Engineer: The target is a bacterial VRR-NUC domain-containing protein: MTEQKIQKRILRFLKDIGAYPAKIVTGNRAGIPDILACVNGRFVAIEVKVPGKEATKLQDLHLQRIKEAGGVAFVAHGADEVREALMKAGLI

The starting antibody Fv, each chain numbered sequentially, is: VH: QVQLQESGPELVKPGASVKISCKASGYTFTNYAMSWVKQSNGKSLEWIGIIFPDINNTNYNQKFKGKATLTVDQASSTAYMQLNSLTSEDSAVYYCVRAEKKDFALAYWGQGTTLTVSS VL: DIVLTQSPSSIYASLGERVTLTCKASQDIYEYLNWFQQKPGKSPKTLIYRASNLMDGVPSRFSGGGSGQDYSLTISSLEFEDIGIYYCLQNLRAPWTFGGGTRLEIK

Predicted structure:
Amino acid sequence: MTEQKIQKRILRFLKDIGAYPAKIVTGNRAGIPDILACVNGRFVAIEVKVPGKEATKLQDLHLQRIKEAGGVAFVAHGADEVREALMKAGLI
Amino acid sequence: QVQLQESGPELVKPGASVKISCKASGYTFTNYAMSWVKQSNGKSLEWIGIIFPDINNTNYNQKFKGKATLTVDQASSTAYMQLNSLTSEDSAVYYCVRAEKKDFALAYWGQGTTLTVSS
Amino acid sequence: DIVLTQSPSSIYASLGERVTLTCKASQDIYEYLNWFQQKPGKSPKTLIYRASNLMDGVPSRFSGGGSGQDYSLTISSLEFEDIGIYYCLQNLRAPWTFGGGTRLEIK
Repeated sequence: MTEQKIQKRILRFLKDIGAYPAKIVTGNRAGIPDILACVNGRFVAIEVKVPGKEATKLQDLHLQRIKEAGGVAFVAHGADEVREALMKAGLI
Repeated sequence: QVQLQESGPELVKPGASVKISCKASGYTFTNYAMSWVKQSNGKSLEWIGIIFPDINNTNYNQKFKGKATLTVDQASSTAYMQLNSLTSEDSAVYYCVRAEKKDFALAYWGQGTTLTVSS
Repeated sequence: DIVLTQSPSSIYASLGERVTLTCKASQDIYEYLNWFQQKPGKSPKTLIYRASNLMDGVPSRFSGGGSGQDYSLTISSLEFEDIGIYYCLQNLRAPWTFGGGTRLEIK
């Protein structure tokens, strides 16, 4: 399954639970997370990878900076991982 | 083989607190979330919440916030639920249930703990 | 909260009959629907997760289906051991909610 198909499934899931998701297609710097969403009033950022792949060091840096700013940020390989992460964060 | 062993039945007075335990065995405790379910009158089922032992974080049904507190002890592979300010409405059977990673399926149920709150 | 309405509330059927239980959700739950069996004096036993996936060790006469708001559990040929109460649960999002149950009895 391609990363783009995984992203589409994640976006659909976020919409289904009542979040406001957006796919990021351009940004002002490299390594910005693929999906940003408002979930129950929280800033959520998701770096999407195909199974077996990891975030780059630059991508990890962005995720960490978002967490330090008070957001929820993580890597996901599918909608099940997004669901687990959001449940762990108390947002769904 | 996965087993969840809950603590024995409790008979308590109104206003007291109780702590129900759920001892897990047959798997790596920190790899799976533990959910709790209340069953009233042998029929009515309610989800109380879920706890993630690896990060000790919880997600509660709003109805049970302030009533129930979920905790874990990783060293003993045991999940706990404390119920406060007990009333007769808290009389029920309480189950611990392991949530699977796939779809949070509720695959393994404890035997249940009967709580009776009486004056 | 997502409300699950189970029907019928009771079924009285003969051995060997095909039995269908329904669970209707108050909104689309995207197949995040689970089925449980509870026999008298016992803990619930999960039969089906994600609408149609049979749990390991559950007899193949049980099957689940549906989508959107409308879900069903089918027992292809009723056996005596199937007596009990059947519940559905949605776990799309918190709070997870149960249906009121369907009681299954044998004639």

Analyst: All structures and binding outcomes here are computed rather than measured.

Engineer: In CDR-H2, HC Asp54 forms a salt bridge with target Lys88, and HC Asn57 hydrogen-bonds to that lysine's backbone. If we make Asp54Pro and Asn57Tyr, do we lose affinity?

Analyst: No, predicted affinity is kept, and the start remains the running best. The pose shifts, Pro54 makes no lasting contact, and Tyr57 lies against target Lys88 and Ala89. New packing may offset the lost polar bonds.

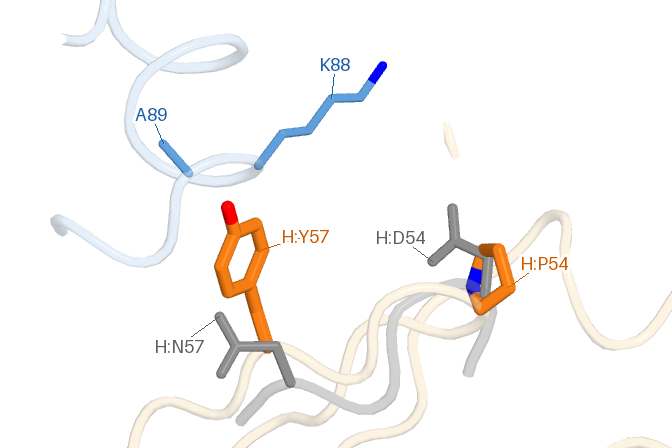
HC Asp54Pro and Asn57Tyr near target Lys88 and Ala89, with the old binder overlaid on the new pose (old side chains gray, new orange, target blue). Throughout, dashed lines are the polar contacts of just the one model drawn; the text goes by what most predictions agree on, which may be fewer bonds.

Engineer: In CDR-L1, LC Tyr30 rests on target Asp16 and LC Tyr32 on target Arg83. Would binding be better or worse after Tyr30Gln and Tyr32Gln?

Analyst: Far worse, by prediction, with no reliable pose. Removing both rings probably takes away too much packing surface.

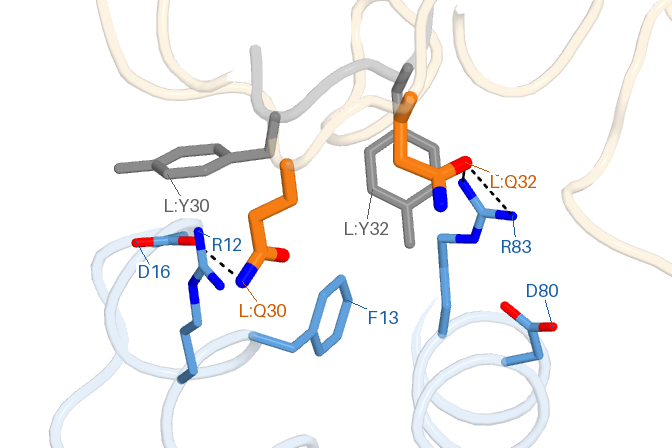
LC Tyr30Gln and Tyr32Gln with target Phe13, Asp16, Asp80 and Arg83.

Engineer: Should LC Tyr30Phe, at that same Asp16 contact, be avoided?

Analyst: Not necessarily; it's predicted to be neutral, so we don't adopt it. Phenylalanine still meets Asp16, suggesting the hydroxyl is dispensable here.

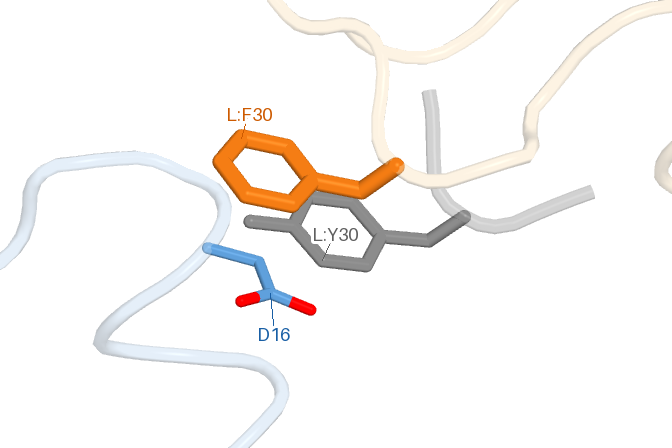
LC Tyr30Phe beside target Asp16.

Engineer: HC Ile55 touches target Lys88, and LC Tyr32 touches Arg83. Would swapping the running best for an Ile55Tyr, Tyr32Gln variant improve our hit?

Analyst: No, it's a lateral change in the predictions. The pose moves, Tyr55 finds no stable partner and the HC Asp54 salt bridge goes. Gln32 keeps the Arg83 packing and adds a hydrogen bond. Its tolerance here suggests the double glutamine variant suffered from Tyr30Gln or from the combination.

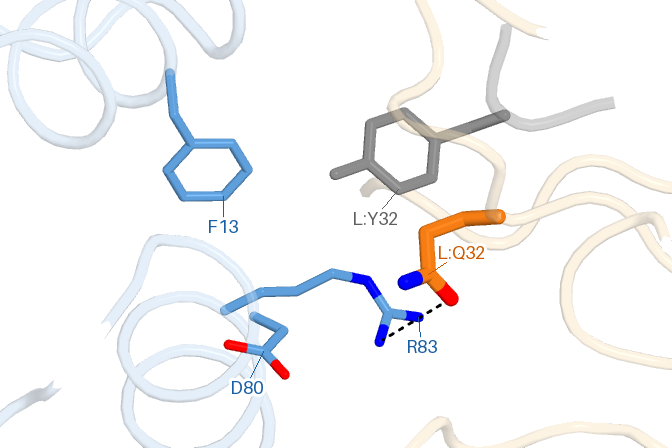
LC Tyr32Gln with target Phe13, Asp80 and Arg83.

Engineer: HC Phe104, in CDR-H3, sits against target Arg83, Glu84 and Met87. Does Phe104Tyr lose or gain affinity?

Analyst: Neither is predicted. The ring stays on Glu84 and Met87, and the residue hydrogen-bonds to the Glu84 backbone. The light chain gains bonds to target Asp80, but lost packing elsewhere on Met87 and Ile17 may cancel the benefit.

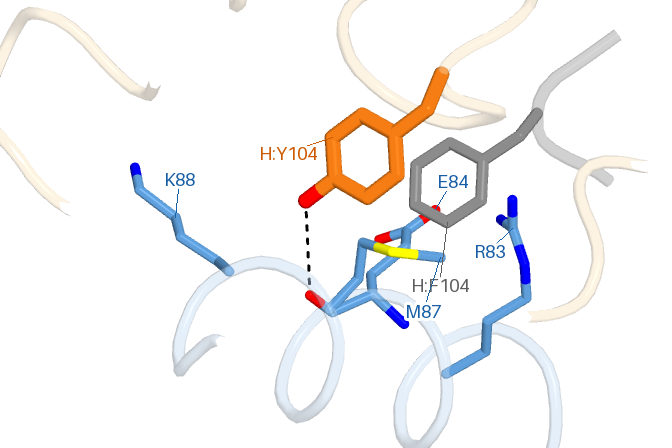
HC Phe104Tyr among target Arg83, Glu84, Met87 and Lys88.

Engineer: HC Phe52 covers target Met87 and Lys88, while LC Asn91 makes a backbone hydrogen bond to target Arg83. Do Phe52Glu and Asn91Asp cost affinity?

Analyst: Yes, predicted affinity falls sharply, and no dependable pose emerges. Replacing a ring with a charge beside methionine is plausibly costly, though Asn91Asp could also contribute.

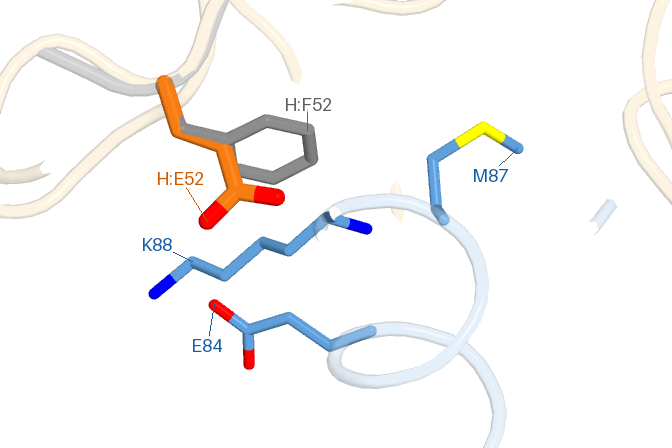
HC Phe52Glu overlaid on the earlier pose, near target Glu84, Met87 and Lys88.

Engineer: HC Asn59 touches target Met87 and hydrogen-bonds to its backbone; LC Tyr32 leans on Arg83. Better or worse after Asn59Arg and Tyr32Trp?

Analyst: Worse, the predictions say. Arg59 leaves Met87 for target Gly90 and the backbone of target Ile92, while Trp32 stays on Arg83. Either larger side chain might fit less well.

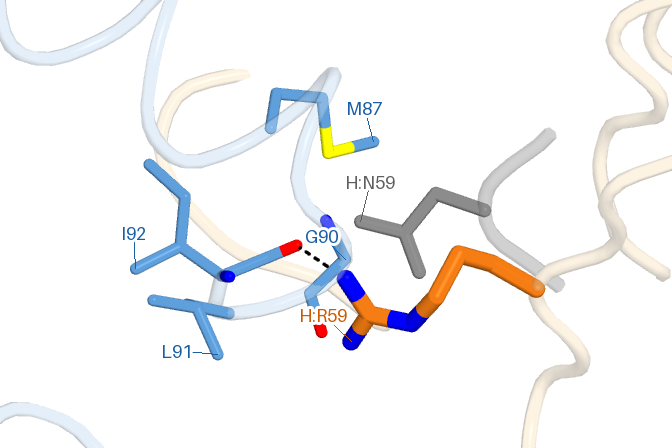
HC Asn59Arg near target Met87, Gly90 and Ile92.

Engineer: Should we avoid combining HC Phe52Leu, over Met87 and Lys88, with LC Tyr32Thr, over Arg83?

Analyst: Yes, predicted binding drops steeply, and the pose is uncertain. Leucine's hydrophobicity may not substitute for a broad ring, or threonine may be too short for Arg83.

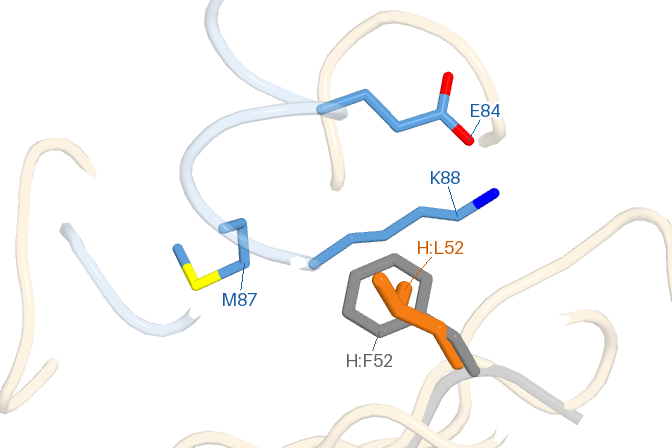
HC Phe52Leu overlaid on the earlier pose, near target Glu84, Met87 and Lys88.

Engineer: LC Arg93, in CDR-L3, only grazes target Ile17 and Ile92. Would Arg93Ile improve our hit?

Analyst: Yes, a predicted improvement, and it becomes the running best. Ile93 nestles against both isoleucines, a nonpolar patch that probably suits a branched hydrocarbon better than a flexible, charged side chain. LC Tyr30 also reaches target Phe13 and LC Tyr32 bonds to Asp80, while HC Ile50 and Asn59 lose their Met87 packing.

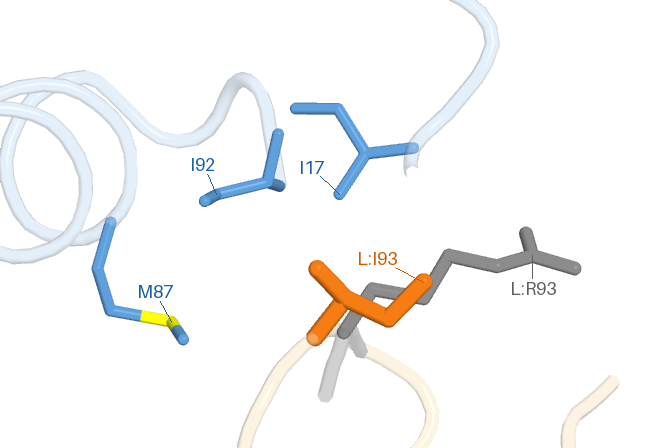
LC Arg93Ile with target Ile17, Met87 and Ile92.

Engineer: HC Asn59 now rests on target Gly90. Does Asn59Leu lose or gain relative to the running best?

Analyst: Neither, by prediction, so asparagine stays. Leucine touches Gly90 and target Ile92, but the added contact brings no evident benefit.

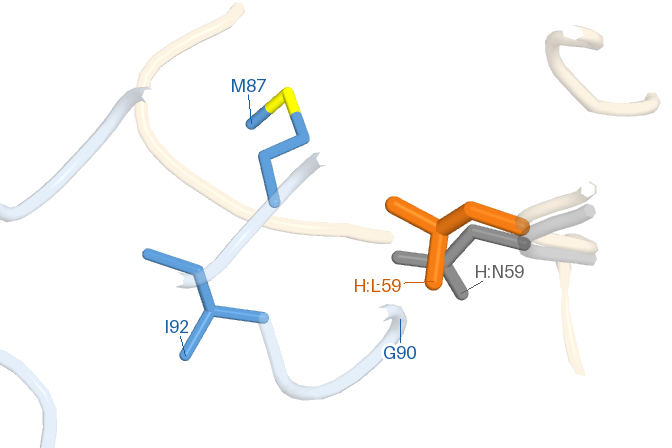
HC Asn59Leu near target Met87, Gly90 and Ile92.

Engineer: With HC Asn59 on Gly90 and HC Phe104 on Glu84 and Met87, do we lose affinity by making Asn59Arg and Phe104Leu?

Analyst: Yes, predicted affinity falls a long way. Arg59 contacts Met87 and Gly90, and Leu104 contacts Arg83 and Met87 but leaves Glu84. Losing the ring may matter, though both variants containing Arg59 fare poorly, so the blame can't be assigned.

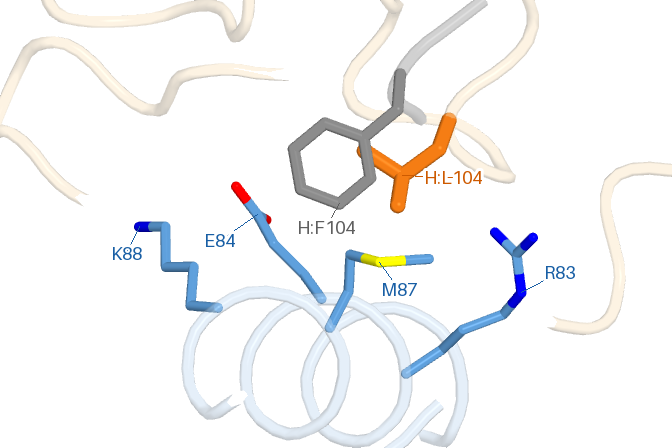
HC Phe104Leu among target Arg83, Glu84, Met87 and Lys88.

Engineer: HC Asp103 makes a backbone hydrogen bond to Arg83. LC Tyr32 lies on Arg83 and bonds to Asp80. Better or worse after Asp103Trp and Tyr32Gly?

Analyst: Much worse, in the model, with no trustworthy pose. Glycine removes the side chain supporting Arg83, and tryptophan may crowd the same area.

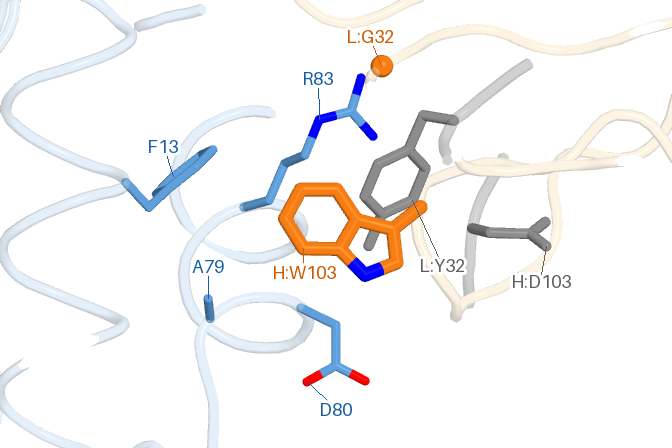
HC Asp103Trp and LC Tyr32Gly with target Phe13, Asp80 and Arg83.

Engineer: HC Lys102 brushes target Arg83 and Glu84, and LC Ala94 shares a backbone-to-backbone hydrogen bond with target Ile92. Should Lys102Ser with Ala94Ser be avoided?

Analyst: No, it boosts predicted binding, and both mutations join Arg93Ile in the running best. Both serines make only glancing contact, and the Ile92 bond disappears, so their own contacts don't explain the gain. The effect may be indirect: HC Asn59 regains its Met87 backbone bond and HC Phe104 reaches Lys88. Neither mutation can be credited alone.

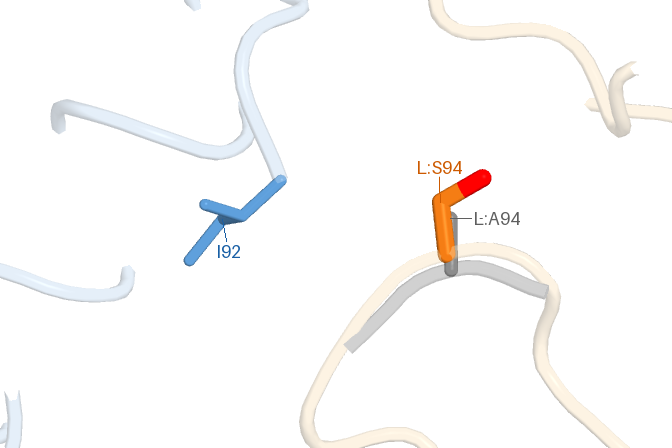
LC Ala94Ser beside target Ile92.

Engineer: HC Asp103 still bonds to Arg83, and LC Tyr32 still engages Asp80 and Arg83. Would an Asp103Ser, Tyr32Phe variant improve our hit?

Analyst: No, it's a predicted setback. Ser103 keeps the backbone bond and Phe32 the Arg83 packing, but the hydrogen bond to Asp80 is gone. That loss, or removing a negative charge near Arg83, may outweigh new bonds from HC Ser102 to Arg83 and Glu84.

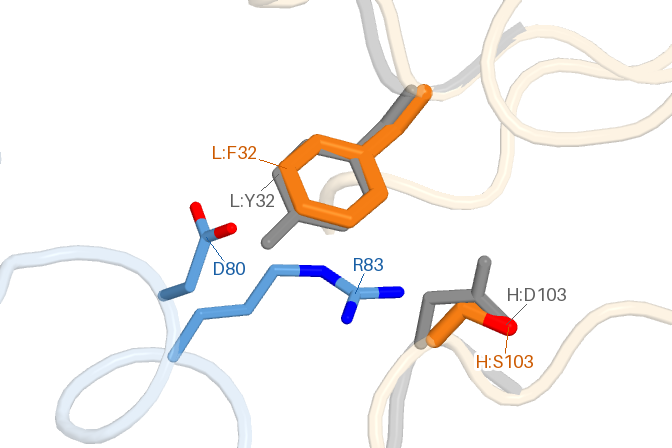
LC Tyr32Phe and HC Asp103Ser with target Asp80 and Arg83.

Engineer: HC Glu100 has no consistent target contact, and LC Trp96 presses on Met87. Does Glu100Leu with Trp96Phe lose or gain affinity?

Analyst: Neither is expected, so the running best stands. Leu100 stays off the target, and Phe96 still covers Met87, suggesting a smaller ring can serve. HC Ser102 gains a bond to Glu84 while HC Asn59 loses its bond to Met87.

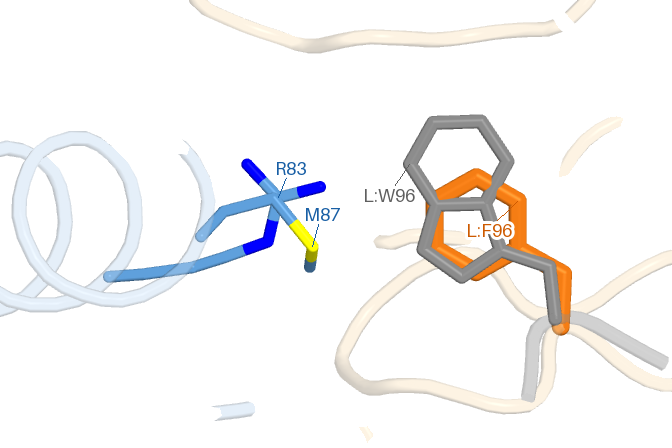
LC Trp96Phe near target Arg83 and Met87.

Engineer: HC Ala99, in CDR-H3, also has no lasting target contact. If we make Ala99Gly, do we lose affinity?

Analyst: No, predicted affinity is kept, probably because glycine likewise stays clear of the target. We retain alanine.

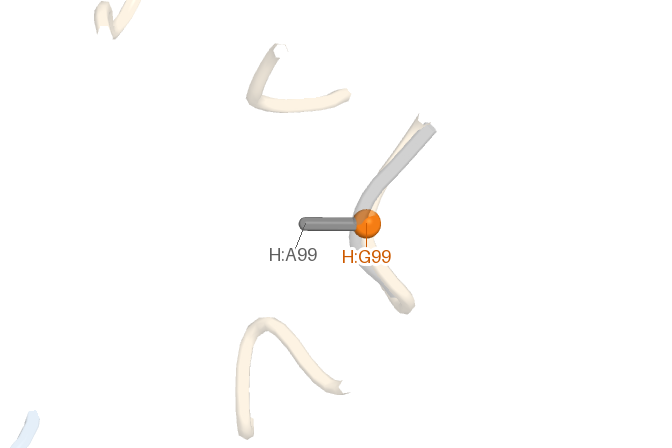
HC Ala99Gly, with no target residue close enough to draw.

Engineer: Which design is best overall?

Analyst: The one carrying HC Lys102Ser, LC Arg93Ile and LC Ala94Ser. It is predicted to bind far better than the start, with a confidently modelled interface: VH: QVQLQESGPELVKPGASVKISCKASGYTFTNYAMSWVKQSNGKSLEWIGIIFPDINNTNYNQKFKGKATLTVDQASSTAYMQLNSLTSEDSAVYYCVRAEKSDFALAYWGQGTTLTVSS VL: DIVLTQSPSSIYASLGERVTLTCKASQDIYEYLNWFQQKPGKSPKTLIYRASNLMDGVPSRFSGGGSGQDYSLTISSLEFEDIGIYYCLQNLISPWTFGGGTRLEIK

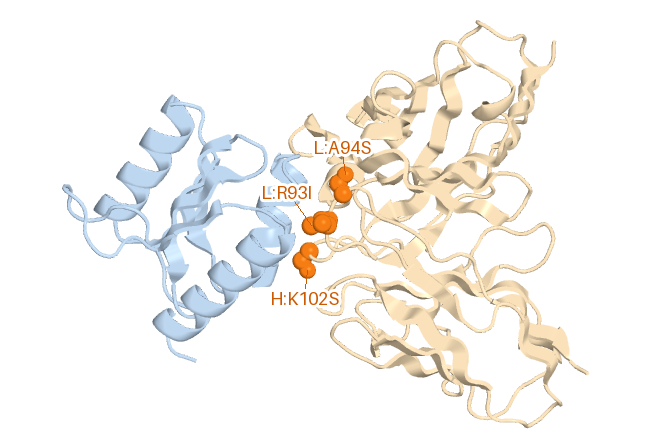
The final complex, with the target pale blue, the binder pale orange and the mutated side chains as orange spheres.

Engineer: What does this target want from a binder?

Analyst: The predictions favor aromatic cover over the helix bearing target Arg83, Glu84, Met87 and Lys88, supplied by HC Phe52, HC Phe104, LC Tyr32 and LC Trp96. On the other side, they favor a ring at LC 30 against target Phe13 and Asp16, and a hydrophobic side chain at LC 93 against target Ile17 and Ile92. That isoleucine is the one gain traceable to a single mutation. The serines at HC 102 and LC 94 are favored as a pair.

Polar contacts complete the modelled interface: LC Tyr32 and Arg50 meet target Asp80, and HC Asp103, LC Asn91 and LC Leu92 make backbone bonds to Arg83. HC Asp54 and Asn57 bond to Lys88, although they appear replaceable.

The predictions argue against giving up the rings at HC 52, HC 104 or LC 30, shrinking LC 32 to threonine or glycine, replacing HC Asp103, or placing arginine at HC 59. Each warning rests on paired mutations, so it applies most firmly to those combinations.